Student: The target is a bacterial HEPN domain-containing protein, with this sequence: MALKLIQQDVSTLREAYEERKEEYDTLRAAGKWSGAVLYAGTLLELVLKLAICKHLGVANLPVAFQVHDLEFLLYCSGQQGAFSSNIVLQKNFRFIVDHWSTSLRYEGAACSKQEADEFDRALFDSASGVITFLTQYF

The starting design is a 91-residue minibinder: SEEEEEEEEIIREELKAIKKLFELIIKENPGDDELILKYFEAMKKGLEKQLEEAEKEDDDEENRFYKRILKKHLKFVDELEDEYKKSVAKQ

How does it sit on the target?

Tutor: Every structure and binding outcome here is a prediction, with no measurement behind it. The binder uses three helices. On helix 1, Glu14 hydrogen-bonds to the backbone of target Val63, and Leu21 rests against target Leu56, Phe65 and Cys76. Helix 2 covers target Ala64, Phe65, Phe72 and Tyr75, and its Gln50 also bonds to the Val63 backbone. Helix 3 meets Val63 and the target's N-terminal stretch.

Student: The first step is M43E. On binder helix 2, Met43 lies against target Ala64, Phe65 and Phe72. What happens?

Tutor: The replacement is computed to be unfavorable, so the start remains the working design. Of those partners Glu43 keeps only Phe72, and binder Ile18 and Leu47 also lose target Ala64, though new contacts form elsewhere. A charged carboxylate probably pays too much to shed water in this hydrophobic patch.

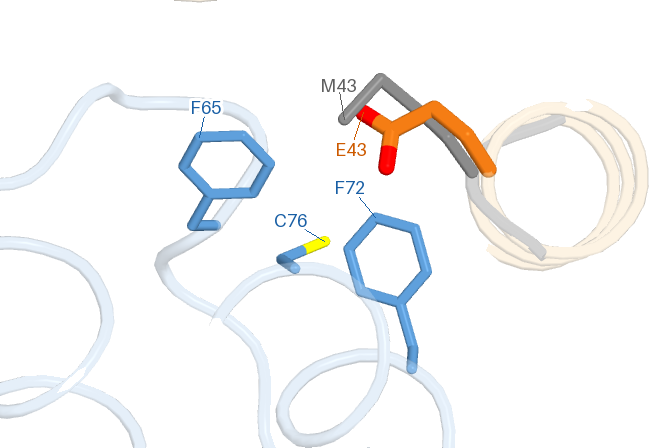
M43E near target Phe65, Phe72 and Cys76, with the old binder laid onto the new pose, the old side chain gray, the new one orange and target residues blue. Each close-up shows one of several predicted models, with close polar atoms joined by dashes; a bond that most other predictions lack is treated as absent in the text.

Student: What about E14L? Binder Glu14 touches target Pro62 and Val63 and makes that backbone hydrogen bond.

Tutor: This is computed to be strongly unfavorable and is dropped. No reliable binding pose emerges. Leucine's side chain cannot hydrogen-bond, so the likely cause is the loss of a polar anchor.

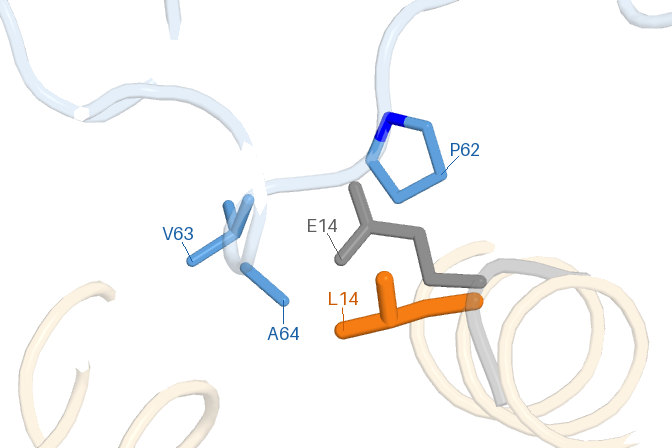
E14L laid onto the earlier design's pose, with target Pro62, Val63 and Ala64.

Student: A turn further along helix 1, Ile18 contacts target Ala64. How does I18V fare?

Tutor: It is computed to be neutral, and Ile18 stays. The shorter valine only grazes target Ala64 and Phe65, which suggests that close packing at this position contributes little.

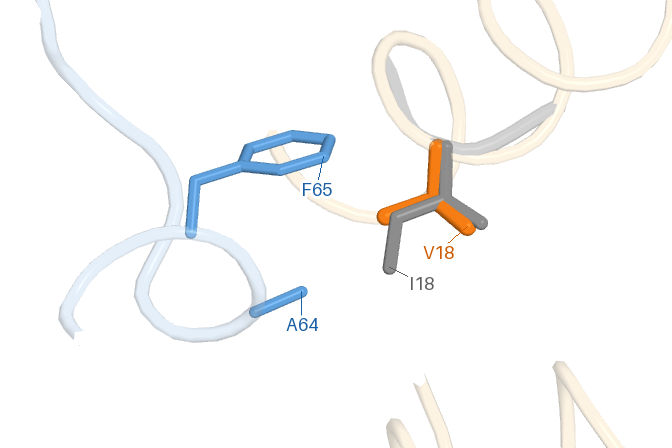
I18V beside target Ala64 and Phe65.

Student: E14Q returns to the binder glutamate that meets target Pro62 and Val63. What is the result?

Tutor: The step is computed to be favorable, and Gln14 enters the working design. It keeps both contacts and the backbone hydrogen bond. Binder Ile10 now reaches target Gln7, while binder Leu70 and His73 close in on Val63. Binder Ile18 loses target Ala64, and binder Glu28 loses its bond to target His55. A neutral amide plausibly suits this spot because it has glutamate's reach, can both donate and accept hydrogen bonds, and is easier to bury.

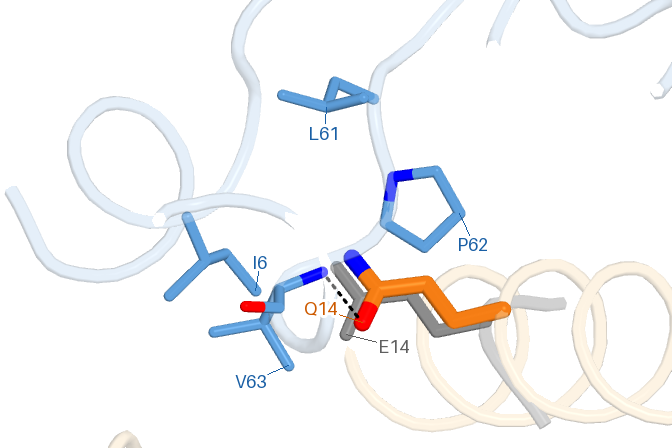
E14Q among target Ile6, Leu61, Pro62 and Val63.

Student: On helix 3, binder Ile69 now touches target Ile6 and Val63. What does I69L do?

Tutor: That replacement is computed to be favorable and is carried forward. Leu69 keeps Val63 but gives up Ile6, so the contacts don't explain the gain. Leucine's greater preference for helices may contribute.

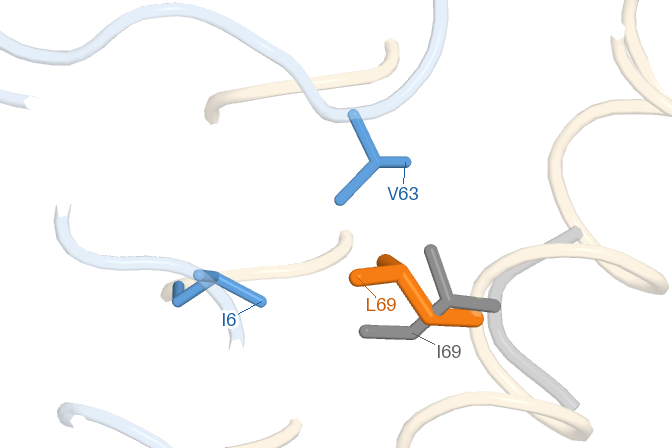
I69L with target Ile6 and Val63.

Student: Glu7, early in binder helix 1, has no lasting contact with the target. And E7A?

Tutor: Alanine is computed to be unfavorable there, so Glu7 is retained. Ala7 just brushes target Leu3, which offers no clear reason for the setback.

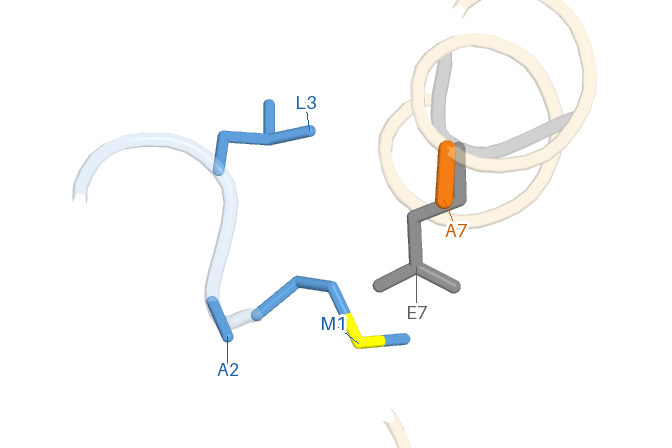
E7A near target Met1, Ala2 and Leu3.

Student: E7D keeps the charge of that same unengaged glutamate on a shorter side chain. How does it compare with the working design?

Tutor: It too is computed to be unfavorable and is set aside. Asp7 makes a glancing contact with target Ala2, and binder Glu6 comes away from target Leu3. Charge alone seems insufficient. Aspartate is a poor helix former, but alanine is a good one, so helix preference cannot explain both results.

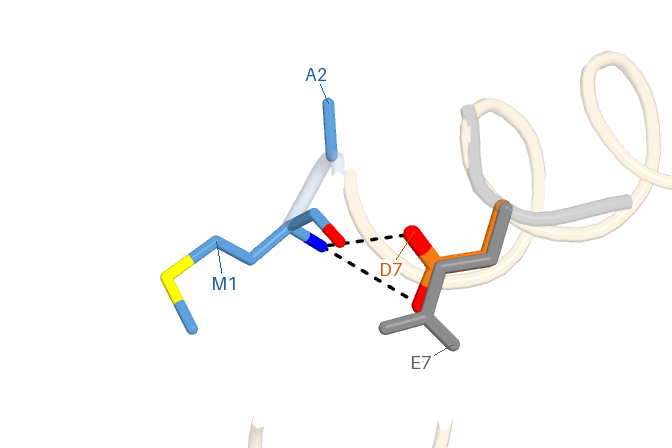
E7D near target Met1 and Ala2.

Student: Toward the other end of helix 1, Leu24 leans on target His55. What comes of L24R?

Tutor: The computed effect is neutral, and Leu24 stays. Arg24 still lies against His55 and adds hydrogen bonds to its side chain and backbone, while binder Tyr66 picks up target Leu5. The cost of ordering and dehydrating a flexible arginine may cancel what those bonds offer.

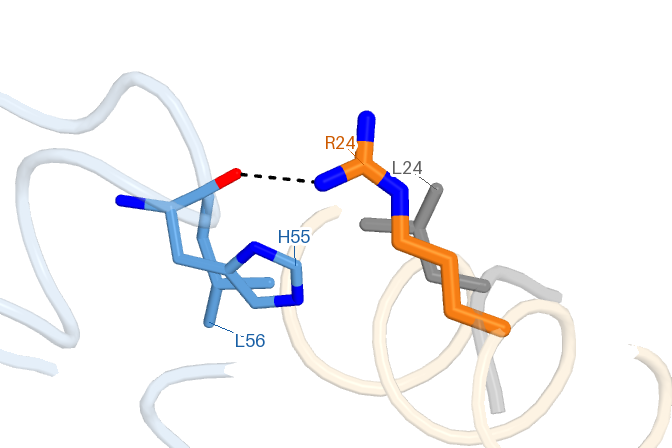
L24R alongside target His55 and Leu56.

Student: Binder Leu47, on helix 2, sits against target Ala64. What about L47D?

Tutor: This step is computed to be very unfavorable and is discarded. The binder can no longer be placed on the target with confidence. Aspartate presumably removes the nonpolar cover over the alanine's methyl group and puts an unpaired charge in its place.

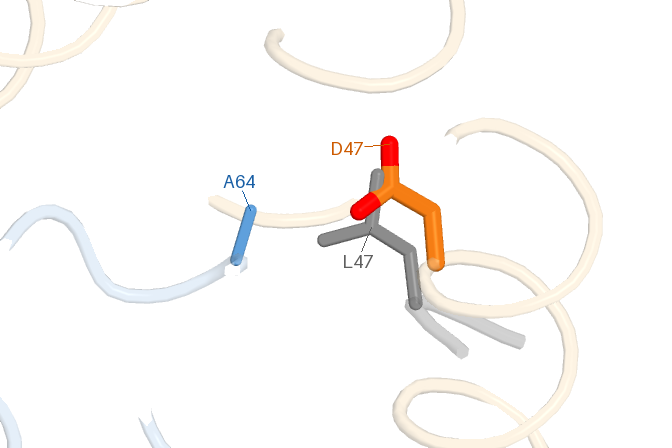
L47D with target Ala64.

Student: Q50E changes the helix 2 glutamine that hydrogen-bonds to the backbone of target Val63. How does that go?

Tutor: By a wide margin, it is computed to be unfavorable, so Gln50 remains. Glu50 loses the bond and only skims target Gln66, and binder Glu6 loses target Leu3. The glutamine probably donates a hydrogen to a backbone carbonyl, which a charged glutamate cannot do despite its similar shape.

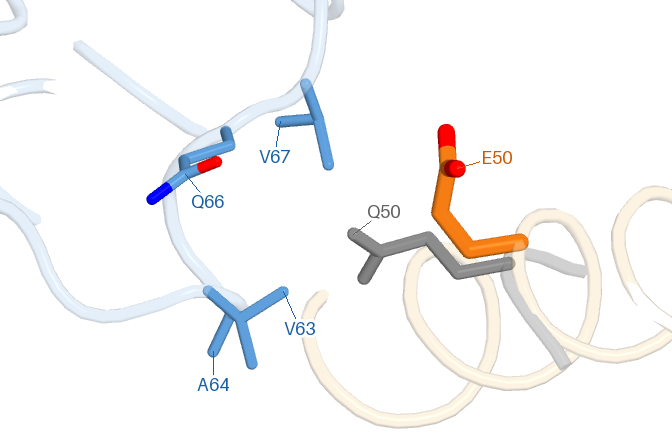
Q50E with target Val63, Ala64, Gln66 and Val67.

Student: The next step combines E7F and L21V. Binder Glu7 has no steady partner, while Leu21 contacts target Leu56, Phe65 and Cys76. What is predicted?

Tutor: Together they are computed to be strongly unfavorable, and neither is kept. Phe7 finds no steady partner either, and Val21 touches the same residues as leucine. Binder Ile18 shifts from target Phe65 to Ala64, and binder Lys20 loses its hydrogen bond to the backbone of target Leu56. The earlier results make position 7 a suspect, but valine is also shorter than leucine and less suited to a helix. The two effects cannot be separated here.

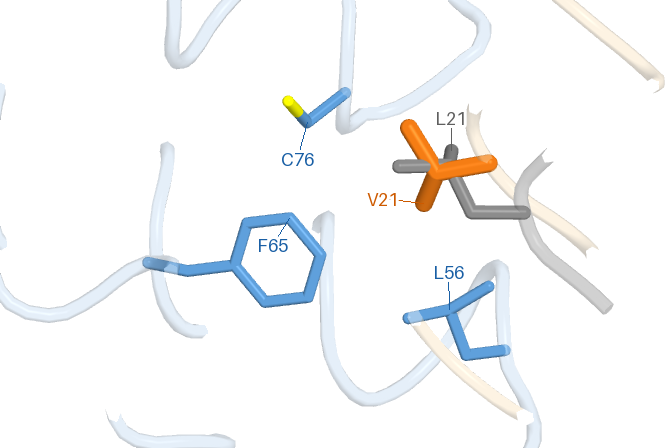
L21V facing target Leu56, Phe65 and Cys76.

Student: Binder Leu35, on helix 2, makes no consistent target contact at this stage. What does L35M bring?

Tutor: It is computed to be neutral, leaving the working design as it is. Met35 doesn't engage the target consistently either, so exchanging these similar hydrophobic residues probably changes little.

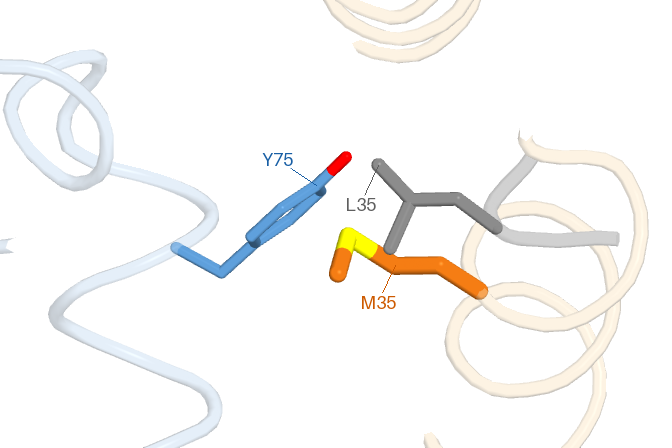
L35M in the vicinity of target Tyr75.

Student: Y39L and A42K come together on helix 2, where Tyr39 touches target Tyr75 and Ala42 touches target Phe72. How does the pair do?

Tutor: The pair is computed to be favorable, and both join the working design. Leu39 maintains the Tyr75 contact. Lys42 lies against Phe72 and forms a salt bridge with target Asp69, while binder Glu6 loses target Leu3. Lysine seems a good match, with a hydrocarbon stem for the ring and a positive tip for the acid, but neither replacement appears alone, so the credit belongs to the pair.

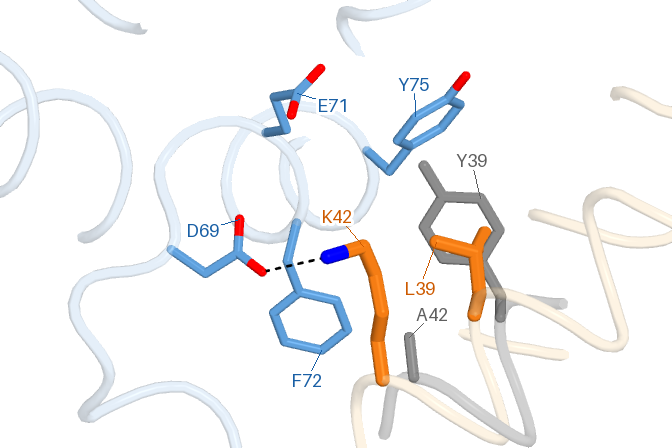
Y39L and A42K with target Asp69, Glu71, Phe72 and Tyr75.

Student: On helix 3, binder Tyr66 now rests on target Ile6. What about Y66F?

Tutor: Removing the hydroxyl is computed to be neutral, and Tyr66 stays. Phe66 keeps the Ile6 contact, and binder Glu6 and Ile10 gain target Leu3. The ring shared by both residues likely does the packing.

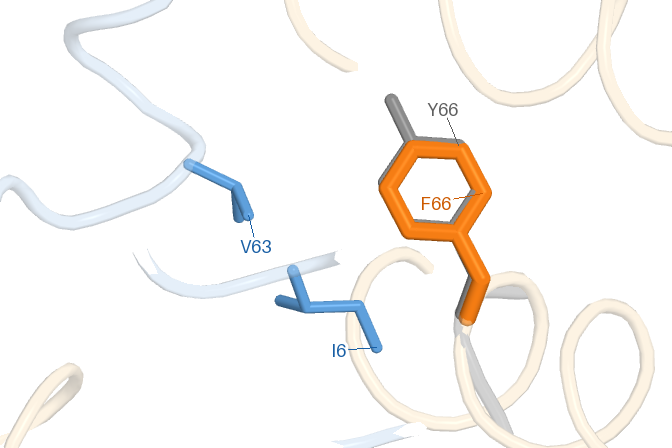
Y66F near target Ile6 and Val63.

Student: And E6V with K20L, on helix 1? Binder Glu6 currently has no stable target contact, while Lys20 touches target Leu56 and bonds to its backbone.

Tutor: The combination is computed to make no real difference and is not adopted. Binder Val6 and Ile10 meet target Leu3, and Leu20 stays against Leu56 without the hydrogen bond. New packing may offset the lost bond, or neither may matter much.

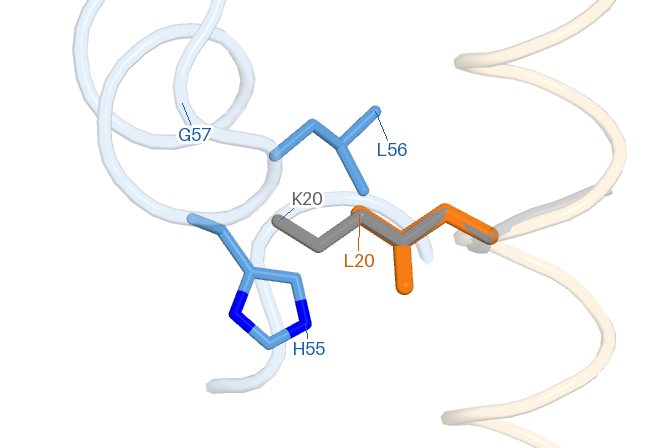
K20L beside target His55, Leu56 and Gly57.

Student: L21I changes only the binder leucine that faces target Leu56, Phe65 and Cys76. What happens?

Tutor: Isoleucine is computed to be neutral, so leucine is retained. Ile21 has the same partners. Binder Ile18 gains target Ala64, binder Glu28 bonds to target His55, and binder Lys42 settles against target Asp69, while binder Ile10 loses target Gln7. The patch appears to accept either branching pattern.

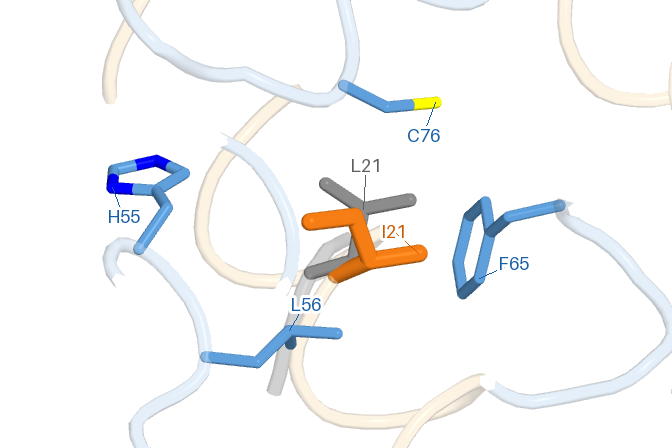
L21I with target His55, Leu56, Phe65 and Cys76.

Student: What about L21A, at that same leucine against target Leu56, Phe65 and Cys76?

Tutor: This is also computed to be neutral, and Leu21 stays. Ala21 keeps Leu56 and Phe65 but loses Cys76. Again binder Ile18 gains target Ala64 and binder Glu28 bonds to target His55, perhaps in compensation. Since alanine and isoleucine are both tolerated, neither size nor branching readily explains the result for E7F with L21V. That points toward E7F, though it doesn't prove it.

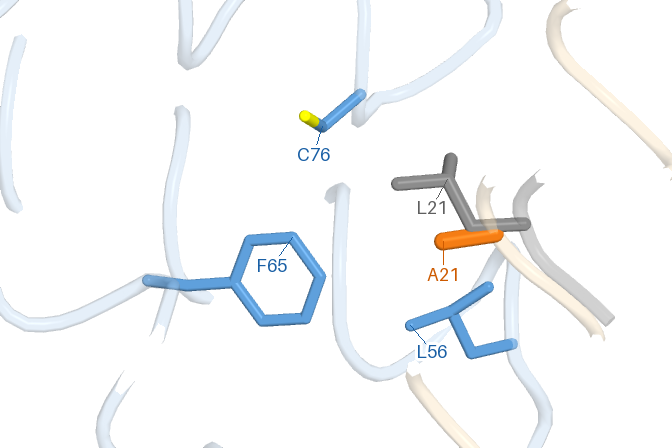
L21A opposite target Leu56, Phe65 and Cys76.

Student: Which design comes out best overall?

Tutor: The one carrying E14Q, Y39L, A42K and I69L: SEEEEEEEEIIREQLKAIKKLFELIIKENPGDDELILKLFEKMKKGLEKQLEEAEKEDDDEENRFYKRLLKKHLKFVDELEDEYKKSVAKQ

It is computed to be far more favorable than the start, and its interface is predicted with confidence.

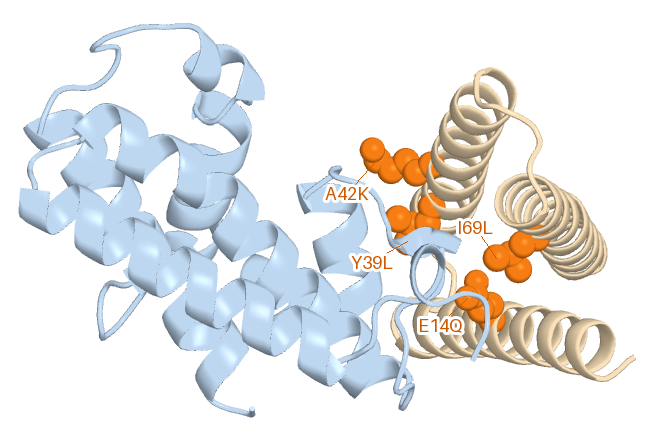
The whole final complex, with the target pale blue, the binder pale orange and the side chains that differ from the start as orange spheres.

Student: So what does this target want from a binder?

Tutor: The predictions favor neutral amides at binder positions 14 and 50, both hydrogen-bonded to the backbone of target Val63. Around them they favor nonpolar cover: binder Met43 over target Ala64, Phe65 and Phe72, binder Leu47 on Ala64, and binder Leu69 on Val63, accompanied by Leu70 and His73. Binder Leu39 and Lys42 are favored as a pair, the leucine on target Tyr75 and the lysine spanning target Phe72 and Asp69.

Binder positions 18, 21, 24, 35 and 66 tolerate the single replacements tried, and extra hydrogen bonds to target His55 bring no predicted gain. The predictions argue against acids at binder positions 43, 47 and 50, and against leucine at 14. They also favor keeping binder Glu7, even though no steady contact explains why.